Biochemist: This site on a Ferrimonas thiol-disulfide isomerase, or thioredoxin, mixes a tryptophan and other greasy side chains with acids and amides. How does a nanobody cover the former while satisfying the latter?

The target: MKLRPLLLSLTLAACSLPIHSLASNLPKVYPTGDPIEKPMIMTKFVEFSNARKPPELIFDDRQGKPVSMNQYQGKVTLINIWASWCGPCIKELPAMRQLEQDYAHKNLKVVPVSIDELSPDEVYNVLANYQLDDIDSLFDKEHSMNGVMPVNVVPATYVLDSNGNLVGFVRGYLDWEDKDVAPYLDQLIDKYTHLNPITP

The starting nanobody, numbered sequentially along its chain: QVQLVESGGGLVQAGGSLRLSCAASGYTSSIGKMGWYRQAPGKERELVAGIIRIVGFTYYADSVKGRFTISRDNAKNTVYLQMNSLKPEDTAVYYCAAISLGGSINRYWGQGTQVTVSS

The two are predicted to dock like this:
């Protein structure tokens, strides 16, 4: 049996201290230009000055089938990282469900992704206790998000442009139902939905 | 930070019972879940049972369902593992674990308590 090297693609990022430095190991794709002006509710959101290319992100659906984030290209994607044991995450999920419904025919995709060690069926049993089991969540069993940024805070939401490049994130709870959120999301969609592929 | 202290381990005959306790102290309001793991010699540490703080939802490894019961005493910040119908295969060091949300996600472990089931 050959000894296989353990490749942890983000081991160098584990000790990066400013929020922007956690993604600084990812290749730059393009400068994002002037930042979108943030309303007060969005003060914790970080918009990157350079879009960054993540590795391919693959999560499992409820049946264990792999789902690549590449299939959502063409839309700005919100990857919402949550866990069933995380109270602030559970508090966020009704708003995430509403955003997915409100944006179903627009250039935004909302993707809840659980980091639970529990099976998907057990996670859905927990969601049933909150009457949230109608949420279509993916599962990060293989820790694919570690290739982007270590998941050390939940909830967390990562924003991909329409070509799958990381353009921003927020760590911690956000009241996504706040009246100023939708206008800000609309500006993110306008800025980051690209008509043509962008290459460096 | 969170500290976890296990108690209740020991030697017991097959078919017998033990009750493990895990007392949490420190910043316990930030705990999202608590549970029990076990590690037998030469094996990886495995989940035994857990309880999610918000909703009180309990879950179990298939190997212990129907025999083990996890419960909690909120006033004491303590979780219990009632282990009935013990088998020699249950012999392991049992570890209490907690997941905390204070600042960033942290997993805390107790020191472990030995459970030995003789045939």
């Amino acid at each position: 049996m050959k000894l296989r090297p353990l490749l942890l693609s983000l081991t160098l990022a584990a000790c990066s201290l400013p929020i922007h430095s956690l993604a600084s190991n990812l290749p730059k794709v393009y400068p994002t230009g002037d930042p979108i002006e943030k309303p007060m509710i969005m003060t914790k959101f970080v918009e990157f000055s350079n879009a960054r290319k993540p590795p391919e992100l693959i999560f499992d659906d409820r049946q264990g089938k792999p789902v690549s984030m590449n299939q959502y290209q063409g839309k700005v994607t919100l990857i919402n990282i949550w866990a069933s044991w995380c109270g602030p995450c559970i508090k966020e999920l009704p708003a995430m469900r509403q955003l997915e419904q409100d944006y179903a025919h627009k250039n935004l995709k909302v993707v809840p992704v659980s980091i639970d060690e529990l099976s998907p069926d057990e996670v859905y049993n927990v969601l049933a206790n909150y009457q949230l089991d109608d949420i279509d969540s993916l599962f990060d069993k293989e820790h694919s998000m570690n290739g982007v940024m270590p998941v050390n805070v939940v909830p967390a939401t990562y924003v991909l442009d329409s070509n799958g490049n990381l353009v921003g994130f927020v760590r911690g709870y956000l009241d996504w139902e706040d009246k100023d959120v939708a206008p800000y999301l609309d500006q993110l969609i306008d800025k980051y939905t690209h008509l043509n592929p962008i290459t460096p | 930070q969170v500290q976890l202290v296990e108690s209740g381990g020991g030697l017991v005959q097959a078919g017998g019972s033990l009750r493990l306790s895990c007392a949490a102290s420190g910043y316990t309001s930030s705990i999202g879940k608590m549970g029990w793991y076990r590690q037998a010699p030469g094996k990886e540490r495995e989940l035994v049972a857990g309880i999610i703080r918000i909703v009180g939802f309990t879950y179990y490894a298939d190997s212990v369902k129907g025999r083990f019961t996890i419960s909690r005493d909120n006033a004491k910040n303590t979780v219990y593992l009632q282990m009935n119908s013990l088998k020699p295969e249950d012999t392991a060091v049992y570890y209490c674990a907690a997941i905390s949300l204070g600042g960033s996600i942290n997993r805390y472990w107790g020191q472990g308590t030995q459970v030995t089931v003789s045939s």

Structural biologist: It starts with CDR1 and CDR3 on target Trp85, and CDR2 against the helical stretch from target Glu122 to Tyr130. Every structure and binding verdict here comes from computation, not experiment.

Biochemist: Binder Phe57, in CDR2, rests on target Asn125 and Val126. Should I worry about F57Y?

Structural biologist: No, predicted binding improves greatly. The ring keeps its packing, and the added hydroxyl hydrogen-bonds to target Glu122, which probably explains the gain. This becomes the working design.

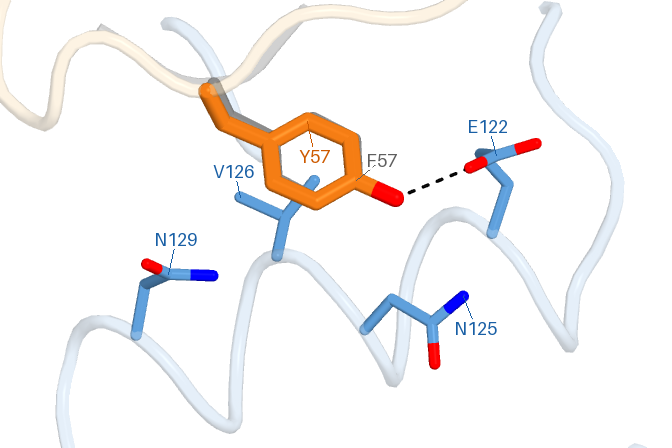
F57Y (old side chain gray, new orange) beside target Glu122, Asn125 and Val126 (blue). The close-ups each come from a single predicted structure, whose polar contacts are dashed; the text goes by what most predictions agree on, which may be fewer bonds.

Biochemist: Next, Y57R replaces that ring, with G103R and I105L in CDR3. Gly103 grazes target Asn152 and Val153; Ile105 touches target Trp85 and Val154 and pairs backbones with Asn152. Weaker or stronger?

Structural biologist: Much weaker in prediction, with no reliable pose. Two packing residues change together, so blame is unclear.

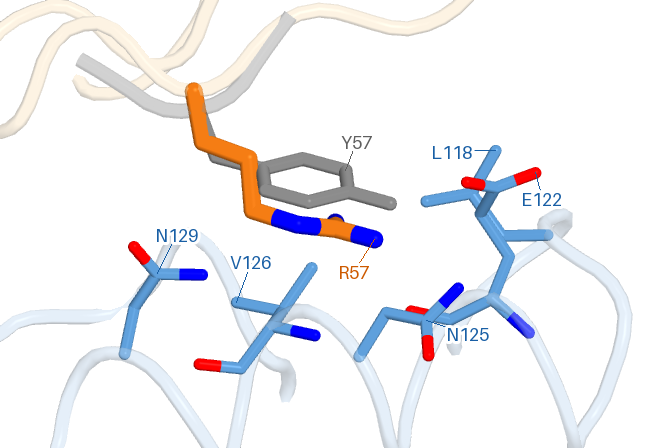
Y57R near target Glu122 and Val126, overlaid on the earlier pose.

Biochemist: How do Y59I, I99M and R107T affect the bound state? Tyr59 in CDR2 meets target Leu118; in CDR3, Ile99 meets target Trp85 and Arg107 salt-bridges target Glu117.

Structural biologist: The modelled complex is severely destabilised and has no dependable arrangement. Any of the three could be responsible.

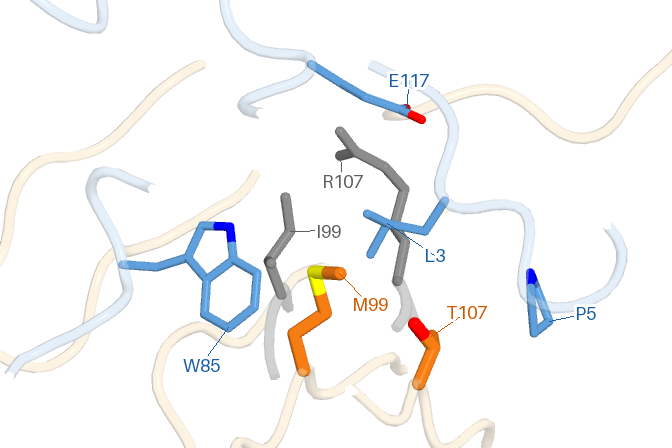
I99M and R107T with target Trp85 and Glu117.

Biochemist: Ile52 in CDR2 sits against target Ser84, Trp85 and Val126. Does I52V leave binding intact?

Structural biologist: Predicted binding changes greatly for the worse, with no credible pose. Valine is only one carbon smaller, suggesting that this spot needs precise filling.

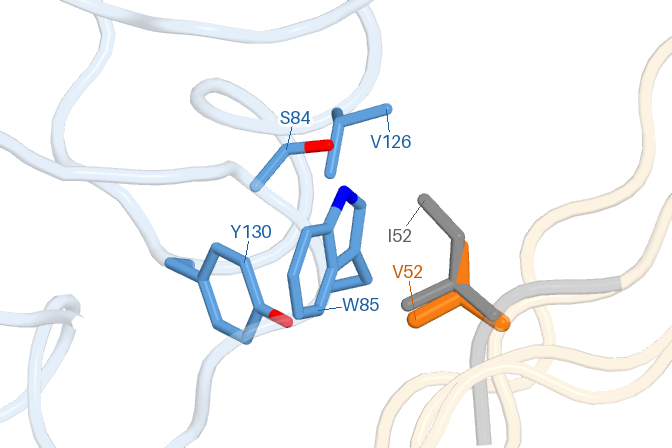
I52V by target Ser84, Trp85 and Val126, overlaid on the earlier pose.

Biochemist: Where do I54V, Y57G and L101I stand? Besides Tyr57, they replace CDR2's Ile54, on target Gly87 and Tyr130, and CDR3's Leu101, on target Trp85 and Cys86.

Structural biologist: Far behind the working design, computationally, and without a settled pose. Losing the tyrosine's ring and hydroxyl is a plausible cause, though not isolated.

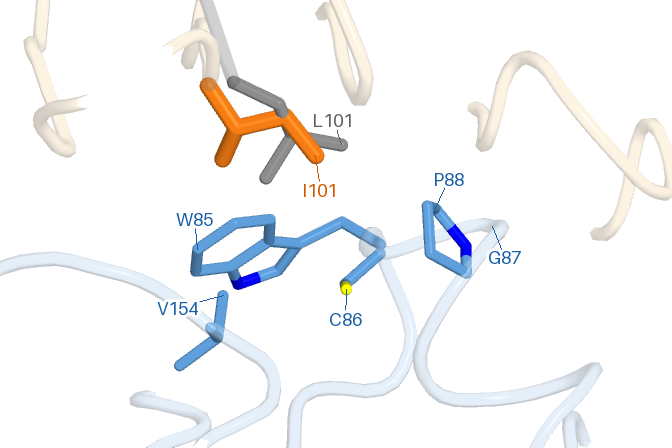
L101I near target Trp85, Cys86 and Pro88.

Biochemist: I52L, I54K and Y59S alter CDR2's contacts with target Trp85, Tyr130 and Leu118, respectively. Does binding drop?

Structural biologist: Yes, steeply in the prediction, and no convincing pose emerges. Reshaping, charging and shrinking three packing residues may strip too much nonpolar contact.

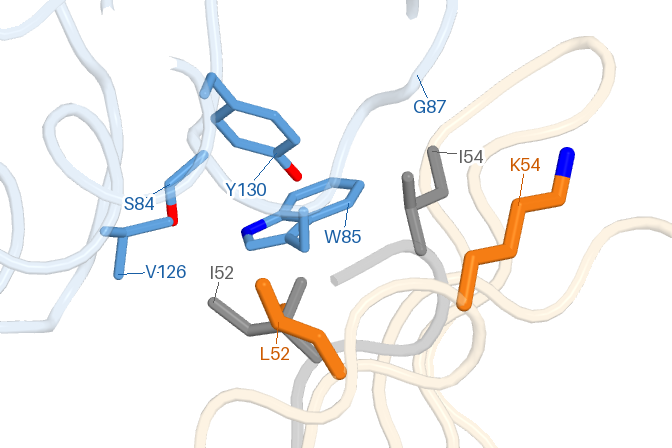
I52L and I54K near target Trp85 and Tyr130, overlaid on the earlier pose.

Biochemist: Are K33N, Y59H and R107Y a concern? Lys33 in CDR1 lies on target Trp85, while the others meet target Leu118 and Glu117.

Structural biologist: Yes, binding is expected to worsen sharply, and placement is uncertain. Asparagine lacks lysine's long carbon chain for covering tryptophan, one possible cause.

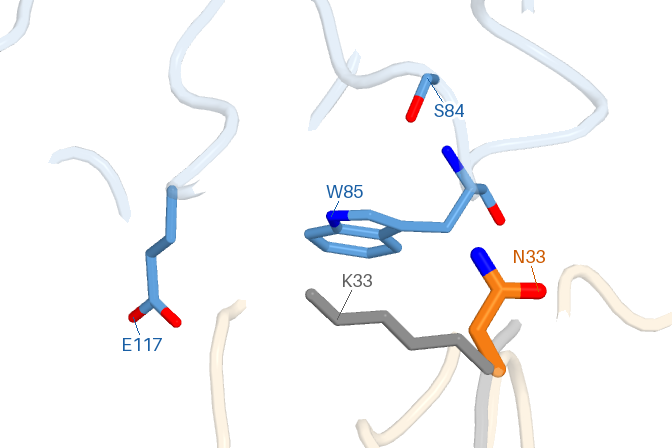
K33N beside target Trp85, overlaid on the earlier pose.

Biochemist: Do I52G, Y57I and S104G loosen or tighten the grip? Ile52 and Tyr57 flank target Val126; CDR3's Ser104 brushes target Asn152 and Val153.

Structural biologist: The predicted grip is far looser, with no trustworthy pose. That fits the earlier sensitivity of binder positions 52 and 57.

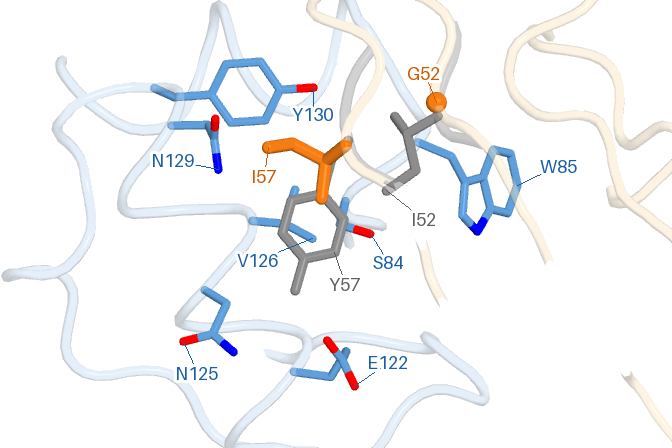
Y57I and I52G around target Trp85, Glu122 and Val126, overlaid on the earlier pose.

Biochemist: What do V55I, L101K and G103N do to the complex? CDR2's Val55 contacts target Asn129 and Tyr130, Leu101 covers target Trp85 and Cys86, and Gly103 is peripheral.

Structural biologist: They strongly destabilise it in the model. Ile55 adds target Val126, and Asn103 skims target Val153 and Arg171. Lys101 leaves target Trp85, touches Cys86 and Pro88, and hydrogen-bonds to Val154's backbone. Partly burying its charge may cost more than that bond repays.

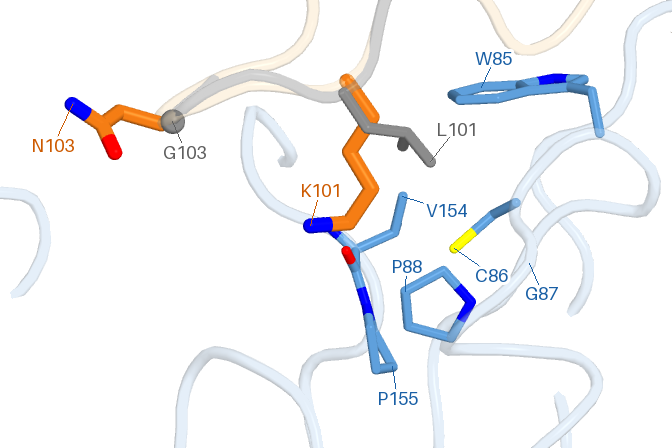
L101K and G103N near target Trp85, Pro88 and Val154.

Biochemist: Do R53L, I54L and S100A change binding? Ile54 touches target Gly87 and Tyr130; Arg53 in CDR2 and Ser100 in CDR3 make no lasting contact.

Structural biologist: Yes, plainly for the better in prediction, so all three carry forward. Leu54 keeps only target Tyr130, Leu53 and Ala100 stay unengaged, and binder Leu101 trades target Trp85 for Val154. Those contacts don't explain the gain.

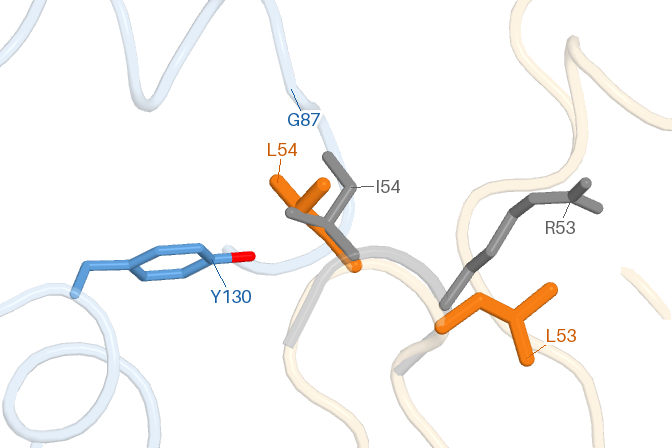
I54L and R53L with target Gly87 and Tyr130.

Biochemist: Where do G32S, L54P and Y59S put us? CDR1's Gly32 grazes target Trp85, Leu54 meets target Tyr130, and Tyr59 meets target Leu118.

Structural biologist: Far behind in predicted binding, with no clear pose. Proline could distort CDR2, and serine offers target Leu118 little cover.

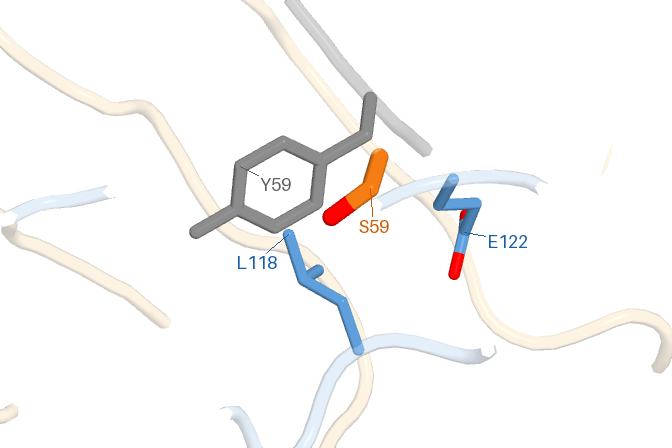
Y59S near target Leu118 and Glu122.

Biochemist: With V55G, L101M and R107S, does binding fall? Val55 touches target Asn129 and Tyr130, Leu101 now target Pro88 and Val154, and Arg107 target Glu117.

Structural biologist: No, the prediction holds about steady, and the working design stays. The pose shifts: Gly55 hardly reaches the target, the salt bridge goes, and binder Ile52 leaves target Val126. Met101 covers target Trp85 and Cys86, Ser104 meets target Asn152, and Leu54 swaps packing on target Tyr130 for a backbone hydrogen bond. Gains and losses may cancel.

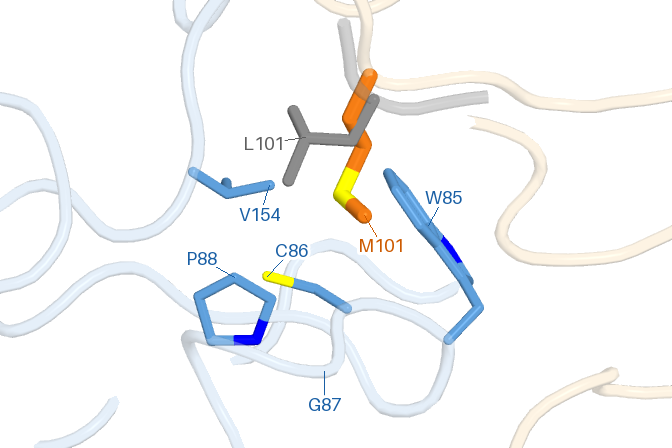
L101M near target Trp85, Cys86 and Pro88.

Biochemist: Should K33E, L54G and S104R worry me? The old residues meet target Trp85, Tyr130 and, lightly, Asn152 and Val153.

Structural biologist: Yes, computed binding is far worse. The nanobody sits differently, with Glu33 at target His194 and Leu195, and Gly54 and Arg104 unengaged. Losing cover on target Trp85 and Tyr130 may undo the original pose.

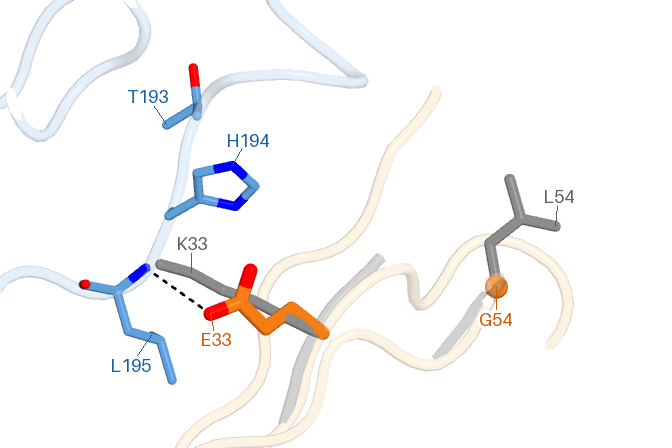
K33E and L54G with target His194 and Leu195, the old binder overlaid on the new pose.

Biochemist: Do I52L, Y59R and G103E weaken or strengthen it? Ile52 touches target Ser84, Trp85 and Val126, Tyr59 target Leu118, and Gly103 just reaches target Val153.

Structural biologist: They weaken predicted binding greatly. Arg59 keeps target Leu118 and Glu103 stays marginal, but Leu52 loses target Trp85. Although binder Leu101 returns from target Val154 to Trp85, Leu54 loses target Tyr130 and Tyr57 loses target Asn125. CDR2 seems less well seated.

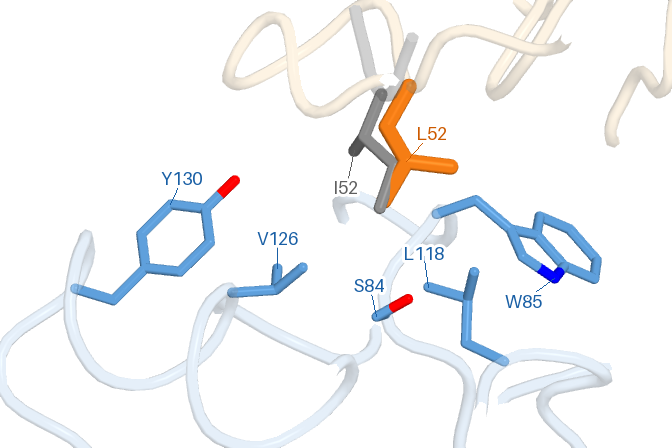
I52L among target Ser84, Trp85 and Val126.

Biochemist: How about the bound state with G56D, G102L and R107N? Gly56 in CDR2 and Gly102 in CDR3 have no stable contacts; Arg107 pairs with target Glu117.

Structural biologist: It is plainly stabilised in the model, and this becomes the working design. None of the new residues holds the target, and binder Leu101 leaves target Val154. The salt bridge is dispensable here. Replacing glycines might stiffen the loops, but the contacts offer no explanation.

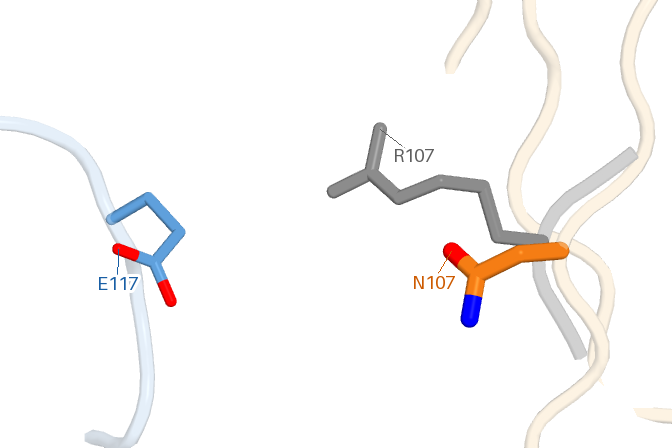
R107N with target Glu117.

Biochemist: Tyr59 still rests on target Leu118. Does Y59W preserve binding?

Structural biologist: No, it is predicted to be plainly worse. Tryptophan keeps that contact, so its bulkier ring perhaps fits less well.

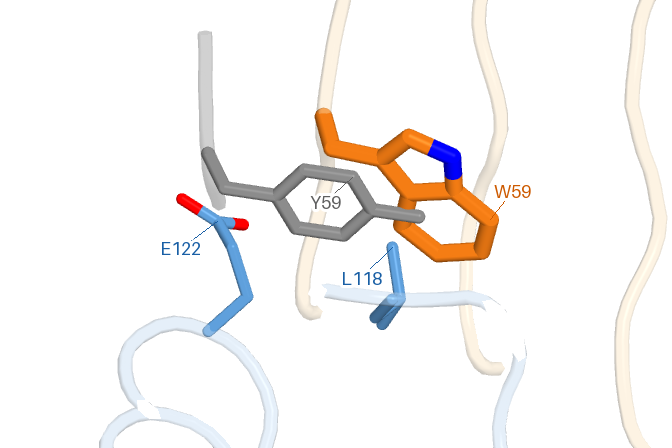
Y59W beside target Leu118 and Glu122.

Biochemist: And where does Y59D, at that same contact with target Leu118, stand?

Structural biologist: Far behind, by prediction. Aspartate still touches the leucine, but probably covers it poorly and brings negative charge near target Glu122.

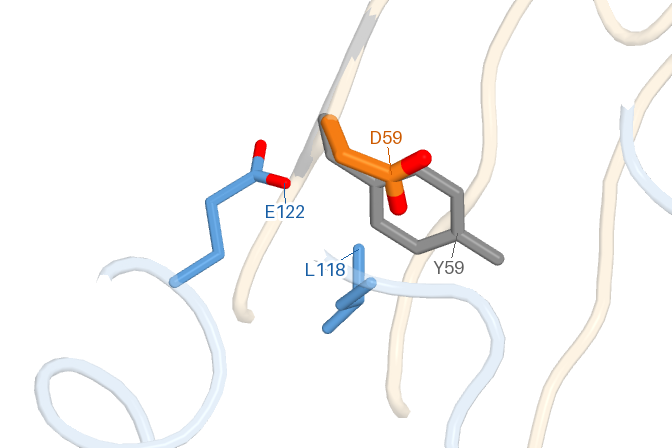
Y59D beside target Leu118 and Glu122, the old binder overlaid on the new pose.

Biochemist: Which design comes out best?

Structural biologist: The one carrying R53L, I54L, G56D, F57Y, S100A, G102L and R107N. It has a confidently modelled interface and far better predicted binding than the start.

Its sequence: QVQLVESGGGLVQAGGSLRLSCAASGYTSSIGKMGWYRQAPGKERELVAGIILLVDYTYYADSVKGRFTISRDNAKNTVYLQMNSLKPEDTAVYYCAAIALLGSINNYWGQGTQVTVSS

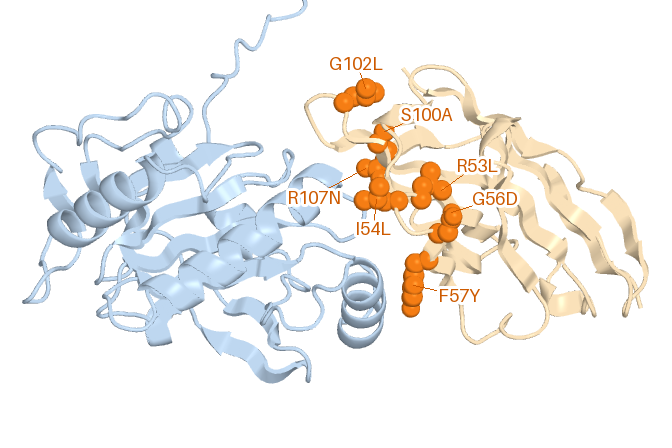
The final complex, target pale blue and binder pale orange, with changed side chains as orange spheres.

Biochemist: So what does this target want?

Structural biologist: The predictions favor surrounding target Trp85 with aliphatic carbon, from binder Lys33, Ile52, Ile99, Leu101 and Ile105, the last also pairing backbones with target Asn152. Binder Leu54 and Val55 cover target Tyr130.

The clearest preferences come from single mutations in the binder: isoleucine at 52, tyrosine at 57 to pack on target Val126 while hydrogen-bonding to Glu122, and tyrosine at 59 over target Leu118. A salt bridge to target Glu117 appears optional.

The predictions argue against shrinking binder position 52 or putting tryptophan or aspartate at 59. Less certainly, since these came in combinations, they disfavor removing the ring at 57, an acid at 33, and lysine at 54 or 101.